Side-chain substitutions in a minibinder against an N-acetyltransferase domain

The target was an N-acetyltransferase domain-containing protein from Gammaproteobacteria, and the sequence used may represent only one of its domains. All structures and binding outcomes described here were predicted by computation, and none was measured in an experiment.

Target sequence: MKSNFIDKVKIEKAVIEDADALATLRTIAMQESLEAVGRFCPNRARERFLANFNPKNTKKLIIEGTLAGFYVLAEHPVHLLLDHLYIHPVFQGMNIGSFIMHKVIEIAEESGKEITLGALKKSKSNNFYLSHGFIKTHEGEFDNYYIYKIVK

Starting minibinder, 64 residues: MTKEELFEKARKVLKEEGVKASEELLELIYEVYKKLRKQGMSEFPIAAIAQHAYRKLKRLLAAQ

Backbone model:
Amino acid sequence: MKSNFIDKVKIEKAVIEDADALATLRTIAMQESLEAVGRFCPNRARERFLANFNPKNTKKLIIEGTLAGFYVLAEHPVHLLLDHLYIHPVFQGMNIGSFIMHKVIEIAEESGKEITLGALKKSKSNNFYLSHGFIKTHEGEFDNYYIYKIVK
Amino acid sequence: MTKEELFEKARKVLKEEGVKASEELLELIYEVYKKLRKQGMSEFPIAAIAQHAYRKLKRLLAAQ
């Protein structure tokens, strides 16, 4: 099957009323990754997300009226932080994440700012970021940390 | 929607994609549909559900 949804992706700015839907989608998308490590607490993760939710930094991915994913790109004085990039499992494996990553990289190149992010150890996200030109900078207890450098 | 209505919609999508609508695949599409309803998300496009279920079925068969 080769249904193409990339051309149907609408990127919309989040609003404050999206908080619950985005928190739920994040929990769904994280559950598969975090169950592998046995340390998933959905209520704590939800509460932290809601406490830090800023719709101004958040874009929704809408496919045929359905919330398919979202990302958070926070601008700081020296760099861009890609804080979240989540695609609902039903839409994974359709290159939607890569499509969004290319857009985020374009923003970084236009702004002259590097992108930083963290990825859970053992998650497939590590290979995803490496394949898009990110370089591992260091590790934490649970995460690997990456940078996308801008060639000046 | 009912299981029968879902199967009817799924058969249309699978025919358009040139994929055989086996009983095993239709049941897996329904299981994905039920899971999405429990998650409280909006209804997803049937084509997306079917493609997701098809990939899952192929992985299950390859593991045998």
């Amino acid at each position: 099957m080769k249904s193409n949804f990339i051309d149907k992706v609408k990127i919309e700015k989040a609003v404050i009323e999206d908080a619950d839907a985005l928190a739920t989608l994040r929990t769904i998308a994280m559950q598969e990754s975090l169950e592998a490590v046995g340390r998933f607490c959905p209520n704590r993760a939800r509460e932290r997300f809601l406490a830090n939710f800023n719709p101004k930094n958040t874009k929704k991915l809408i496919i045929e009226g359905t919330l398919a994913g979202f990302y958070v790109l926070a601008e700081h004085p020296v760099h861009l932080l890609l804080d979240h990039l989540y695609i609902h499992p039903v839409f994974q494996g359709m290159n939607i994440g890569s499509f969004i990553m290319h857009k985020v990289i374009e923003i970084a190149e236009e702004s002259g700012k590097e992108i930083t992010l963290g990825a859970l150890k053992k998650s497939k996200s590590n290979n995803f970021y490496l394949s898009h030109g990110f370089i591992k900078t260091h590790e934490g207890e649970f995460d690997n940390y990456y940078i996308y450098k801008i060639v000046k | 929607m009912t299981k029968e209505e879902l199967f009817e919609k799924a058969r249309k999508v699978l025919k358009e994609e040139g994929v055989k609508a086996s009983e095993e695949l239709l049941e897996l599409i329904y299981e994905v549909y039920k899971k999405l309803r429990k998650q409280g998300m909006s209804e997803f496009p049937i084509a997306a559900i079917a493609q997701h279920a098809y990939r899952k079925l192929k992985r299950l068969l390859a593991a045998q």

The site centred on a short target helix containing P89, V90 and F91, flanked by H88, G93 and M94. Target M1, F5, I28, E64 and T66 lay around it. The binder approached the centre with the loop carrying F44 and P45 and with its third helix, while its first helix met the target's N-terminus. Each variant was made from the best design so far, called the parent, and compared with it.

1. Q39M/A48L: a far worse binder, by prediction. In the parent, Q39 in helix 2 rested against target I28, and A48 in helix 3 against target F5 and F91. The variant could not be placed reliably on the target. Leucine may have been too large for the space beside the two aromatic rings, although its effect could not be separated from that of M39.

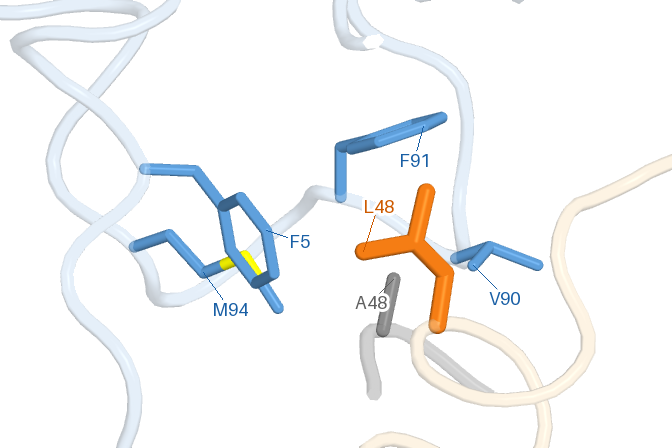
A48L near target F5, V90, F91 and M94, with the old side chain in gray, the new one in orange and target residues in blue. Dashes in these pictures mark polar contacts in a single prediction; a bond that most other predictions lack is treated as absent in the text.

2. Incorporating E43M/R55A reduced predicted affinity. Binder loop position 43 kept its hydrogen bond to target T66, which came from the binder's backbone and needed no particular side chain. In helix 3, R55 had lain against target G93 and hydrogen-bonded to its backbone, whereas alanine made no lasting contact. That loss was a plausible cause, but methionine may also have contributed.

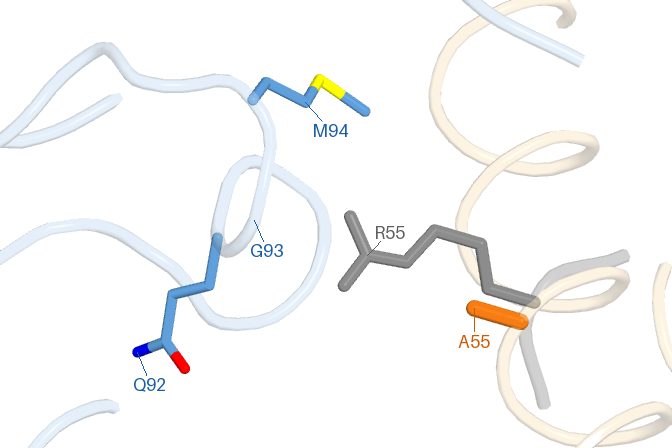
R55A beside target Q92, G93 and M94.

3. Predicted binding by the E17L/Q39W variant trailed that of the parent by a wide margin, and no dependable complex emerged. E17, in helix 1, had packed against target M1 and hydrogen-bonded to target S3 and the K2 backbone. A leucine side chain cannot form such bonds, and tryptophan may have crowded target I28. Either could have been responsible.

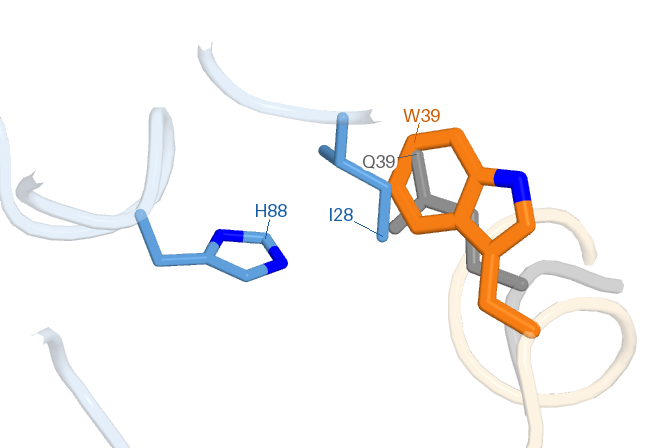
Q39W near target I28 and H88.

4. Consider Q39K, which worsened predicted binding. Lysine still lay against target I28, but the nearby binder residue M41 lost its contact with target H88. This single substitution suggested that neutral glutamine suited the spot better than a longer, positively charged side chain, perhaps because lysine disturbed the adjoining loop.

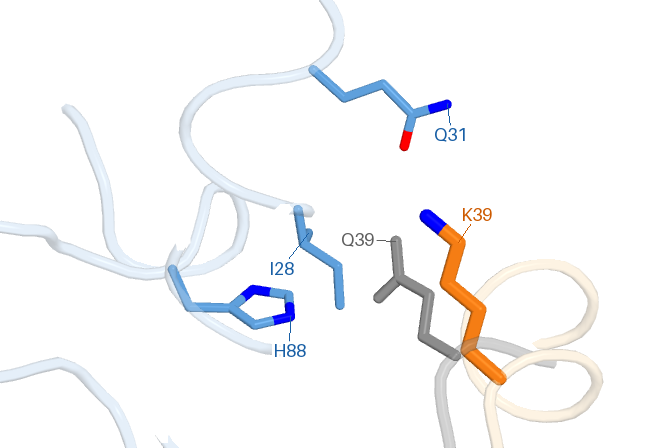
Q39K with target I28, Q31 and H88.

5. F44H/H52I: a much poorer binder in the model, with no well-defined position on the target. Binder F44 had packed against target T66, H88, V90 and F91, and histidine offered this largely nonpolar patch a more polar ring. H52, in helix 3, had touched target P89 and V90 and hydrogen-bonded to the P89 backbone, a bond that the isoleucine side chain cannot make. Both substitutions were plausible liabilities.

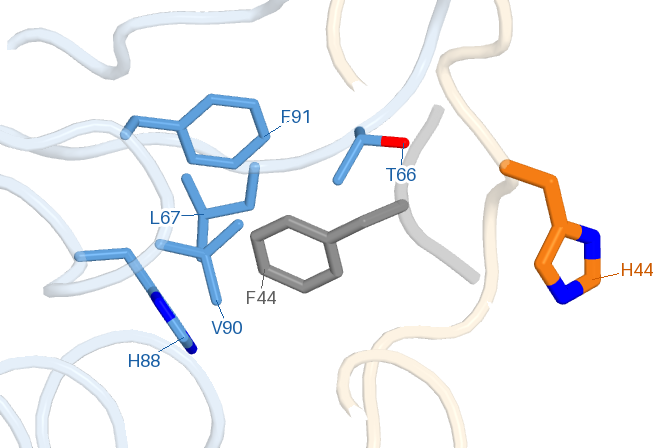
F44H among target T66, L67, H88, V90 and F91.

6. Incorporating Q39K/A48Y sharply reduced predicted affinity and left the binding arrangement uncertain. Q39K alone had been less damaging, so the additional loss pointed to tyrosine, at least in this combination. Together with variant 1, this suggested that target F5 and F91 left room for only a small side chain at binder position 48.

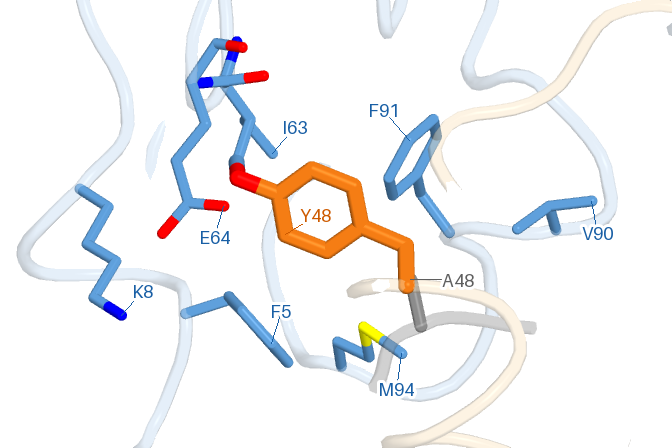
A48Y near target F5, E64, V90, F91 and M94.

7. Modelled binding by the Q39H/I49K variant fell far behind that of the parent, and no credible complex was obtained. Histidine replaced the glutamine beside target I28, while lysine replaced a helix 3 isoleucine that only grazed target V90. So light a contact explained little. I49 may instead have supported the binder's own fold, but the two substitutions were not separated.

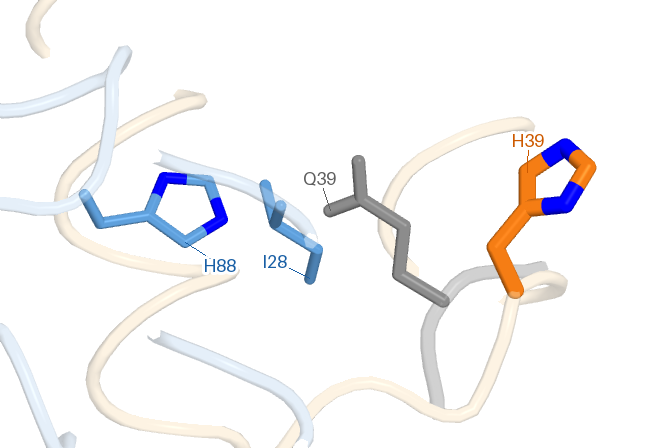
Q39H near target I28 and H88, with the variant superimposed on the parent's pose.

8. Consider F44Y/Y54Q, which weakened binding in the prediction. Y44 held none of the phenylalanine's contacts steadily, possibly because its hydroxyl fitted poorly against the patch around target V90 and F91. In helix 3, Q54 kept the packing on target M1 and added a hydrogen bond to its backbone. Binder M41, E43 and A50 gained contacts with target T66, G65 and M1, respectively. However, the E17 bond to target K2, the E43 bond to target T66 and the P45 contact with target F5 disappeared, suggesting a shifted interface.

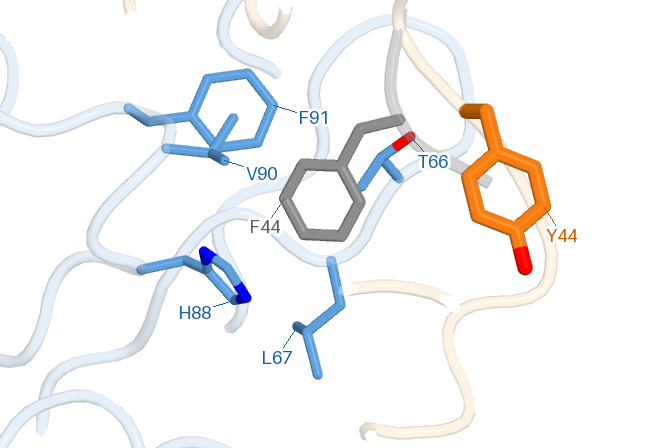
F44Y among target T66, L67, H88, V90 and F91.

9. L36V/E43N: a better binder, according to the model. In helix 2, L36 had packed against target V90, whereas valine merely brushed V90 and H88. N43 barely reached target T66 and lacked the earlier backbone hydrogen bond. These sparser contacts did not explain the gain. A smaller residue at 36, or removal of a negative charge in the vicinity of target E64, may have helped. Both substitutions were carried forward in the new parent.

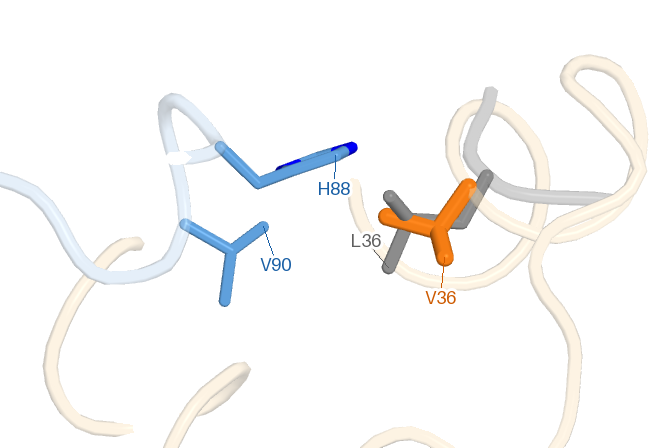
L36V beside target H88 and V90.

10. Incorporating L14V did not appreciably alter predicted affinity. Leucine in helix 1 had touched target M1, and the shorter valine no longer did so consistently. The contact appeared dispensable, perhaps because other binder residues also surrounded M1. The parent was retained.

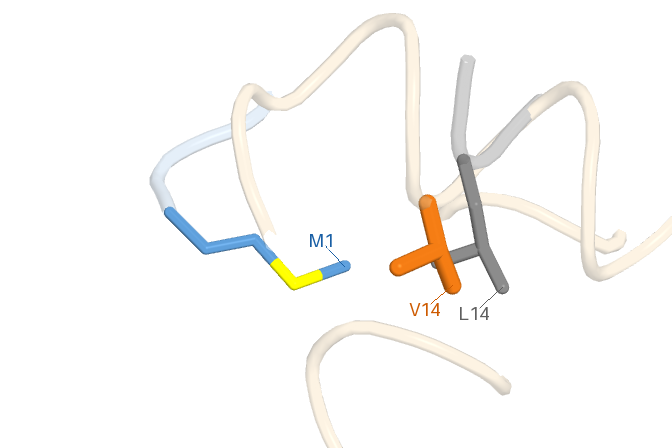
L14V near target M1.

11. Computed binding by the V36T variant resembled that of the parent. Threonine, similar to valine in shape but polar, made the same glancing contacts with target H88 and V90. The backbone hydrogen bond from binder N43 to target T66 returned without evident benefit. Position 36 seemed to tolerate either small branched residue, and valine stayed.

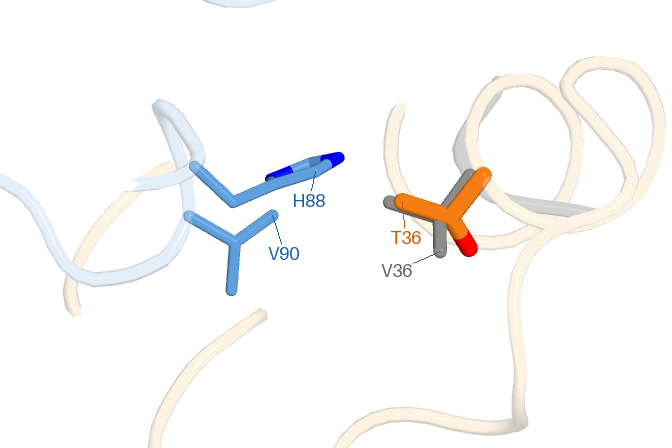
V36T beside target H88 and V90.

12. Consider F44M, which improved predicted binding. Methionine packed against target T66, H88, V90 and F91, just as phenylalanine had. Binder N43 recovered its backbone bond to target T66, while binder M41 lost a contact with target I28. A flexible, nonpolar chain may have fitted this patch more comfortably than a rigid ring. This variant became the parent.

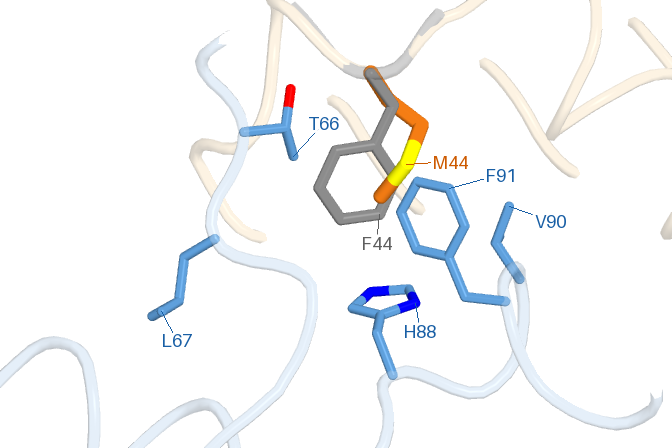
F44M among target T66, L67, H88, V90 and F91.

13. M41W/Q51E: a stronger predicted binder. In the binder loop, M41 had packed only on target H88. Tryptophan extended this to target T24, L25, I28 and L67 and hydrogen-bonded to the L67 backbone, as suits a broad ring bearing an NH donor. In helix 3, E51 retained the contacts with target M1 and M94 and also reached target S3, bonding to its side chain and backbone. Binder E17 lost its own bond to S3, and binder H52 its packing on target P89. Either substitution could have supplied the gain, and both passed into the new parent.

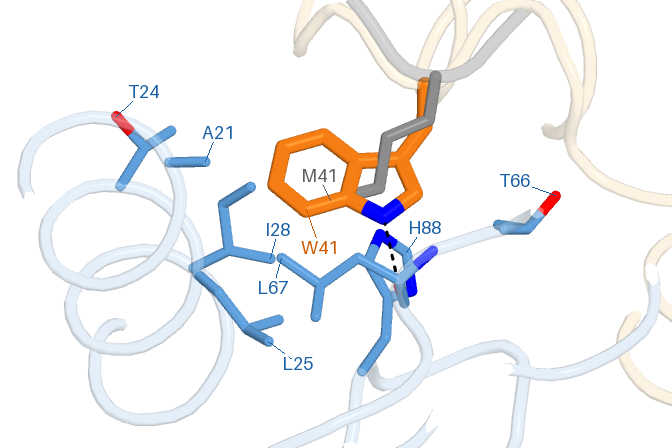
M41W with target T24, L25, I28, L67 and H88.

14. Incorporating I49S greatly lowered predicted affinity, and the model no longer settled on a binding arrangement. Isoleucine had only skimmed target V90, so lost target contact hardly accounted for the result. As with lysine in variant 7, a polar replacement may have undermined the packing that held helix 3 in place.

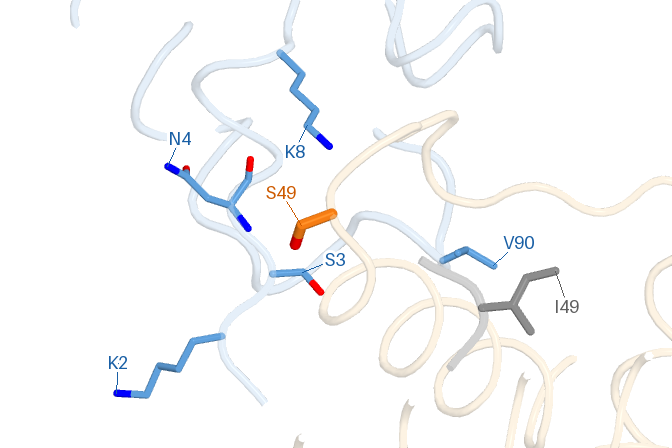
I49S with target K2, S3, N4, K8 and V90, the variant superimposed on the parent's pose.

15. Predicted binding by the S22P variant was about level with that of the parent. Neither residue at this binder loop position made persistent contact with the target, and the loop apparently accommodated the more rigid proline. The substitution was not kept.

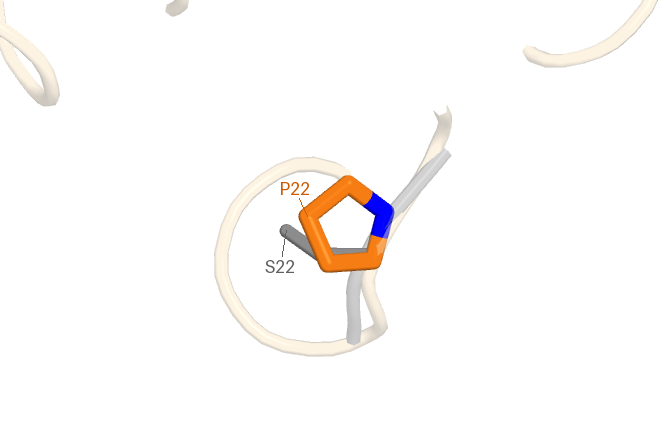
S22P, with no target residue close enough to be drawn.

16. Consider M44F/R55I, which severely worsened modelled binding. Phenylalanine touched the same target residues as methionine, but its return reversed the favorable change of variant 12. Isoleucine lost the arginine's hydrogen bond to the target G93 backbone and made no stable contact in its place, much like alanine in variant 2. Both substitutions may have contributed.

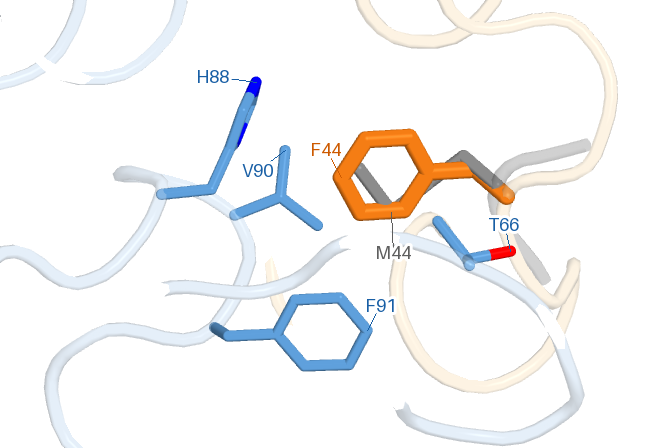
M44F among target T66, H88, V90 and F91.

17. E51D: essentially no change in predicted binding. The shorter aspartate still packed against target M1 and M94 but lost contact with target S3, and binder R55 lost its bond to target G93. These hydrogen bonds therefore seemed individually less important than their presence in the parent implied. The result hinted that W41 drove the gain in variant 13, although the negative charge at 51 remained a possible factor. Glutamate was retained.

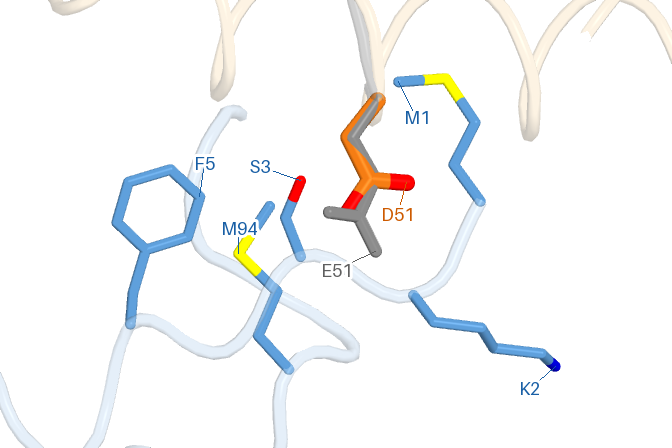
E51D with target M1, K2, S3, F5 and M94.

The best design overall was variant 13, which carried L36V/M41W/E43N/F44M/Q51E relative to the start. It was predicted to bind far better than the starting design, and its interface was modelled with confidence.

Final sequence: MTKEELFEKARKVLKEEGVKASEELLELIYEVYKKVRKQGWSNMPIAAIAEHAYRKLKRLLAAQ

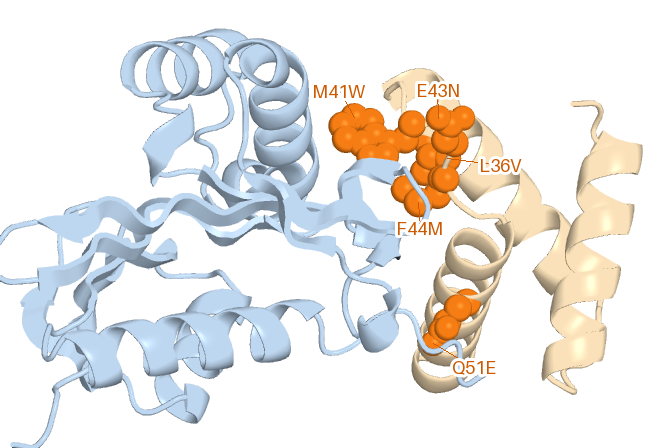
The final complex, with the target in pale blue, the binder in pale orange and side chains that differ from the start as orange spheres.

The predictions favored a binder that covered the target's H88, V90 and F91 patch with a flexible, nonpolar side chain at position 44, where methionine outperformed phenylalanine. Beside it, the best design placed tryptophan at 41 against target T24, L25, I28 and L67, with a hydrogen bond to the L67 backbone. P45 and a small A48 met target F91, while I49 appeared to need its hydrophobic bulk despite scarcely touching the target.

Around this centre, the predictions favored glutamine at 39, which finally also hydrogen-bonded to target H88, and a small branched residue at 36 paired with asparagine at 43. Either acidic residue served at 51. E17, H52 and R55 offered hydrogen bonds to the target backbone and appeared worth keeping, although none was replaced alone. The clearest substitutions to avoid were lysine at 39 and serine at 49. Evidence from paired substitutions also argued against bulky residues at 48, polar rings at 44, and nonpolar replacements for R55.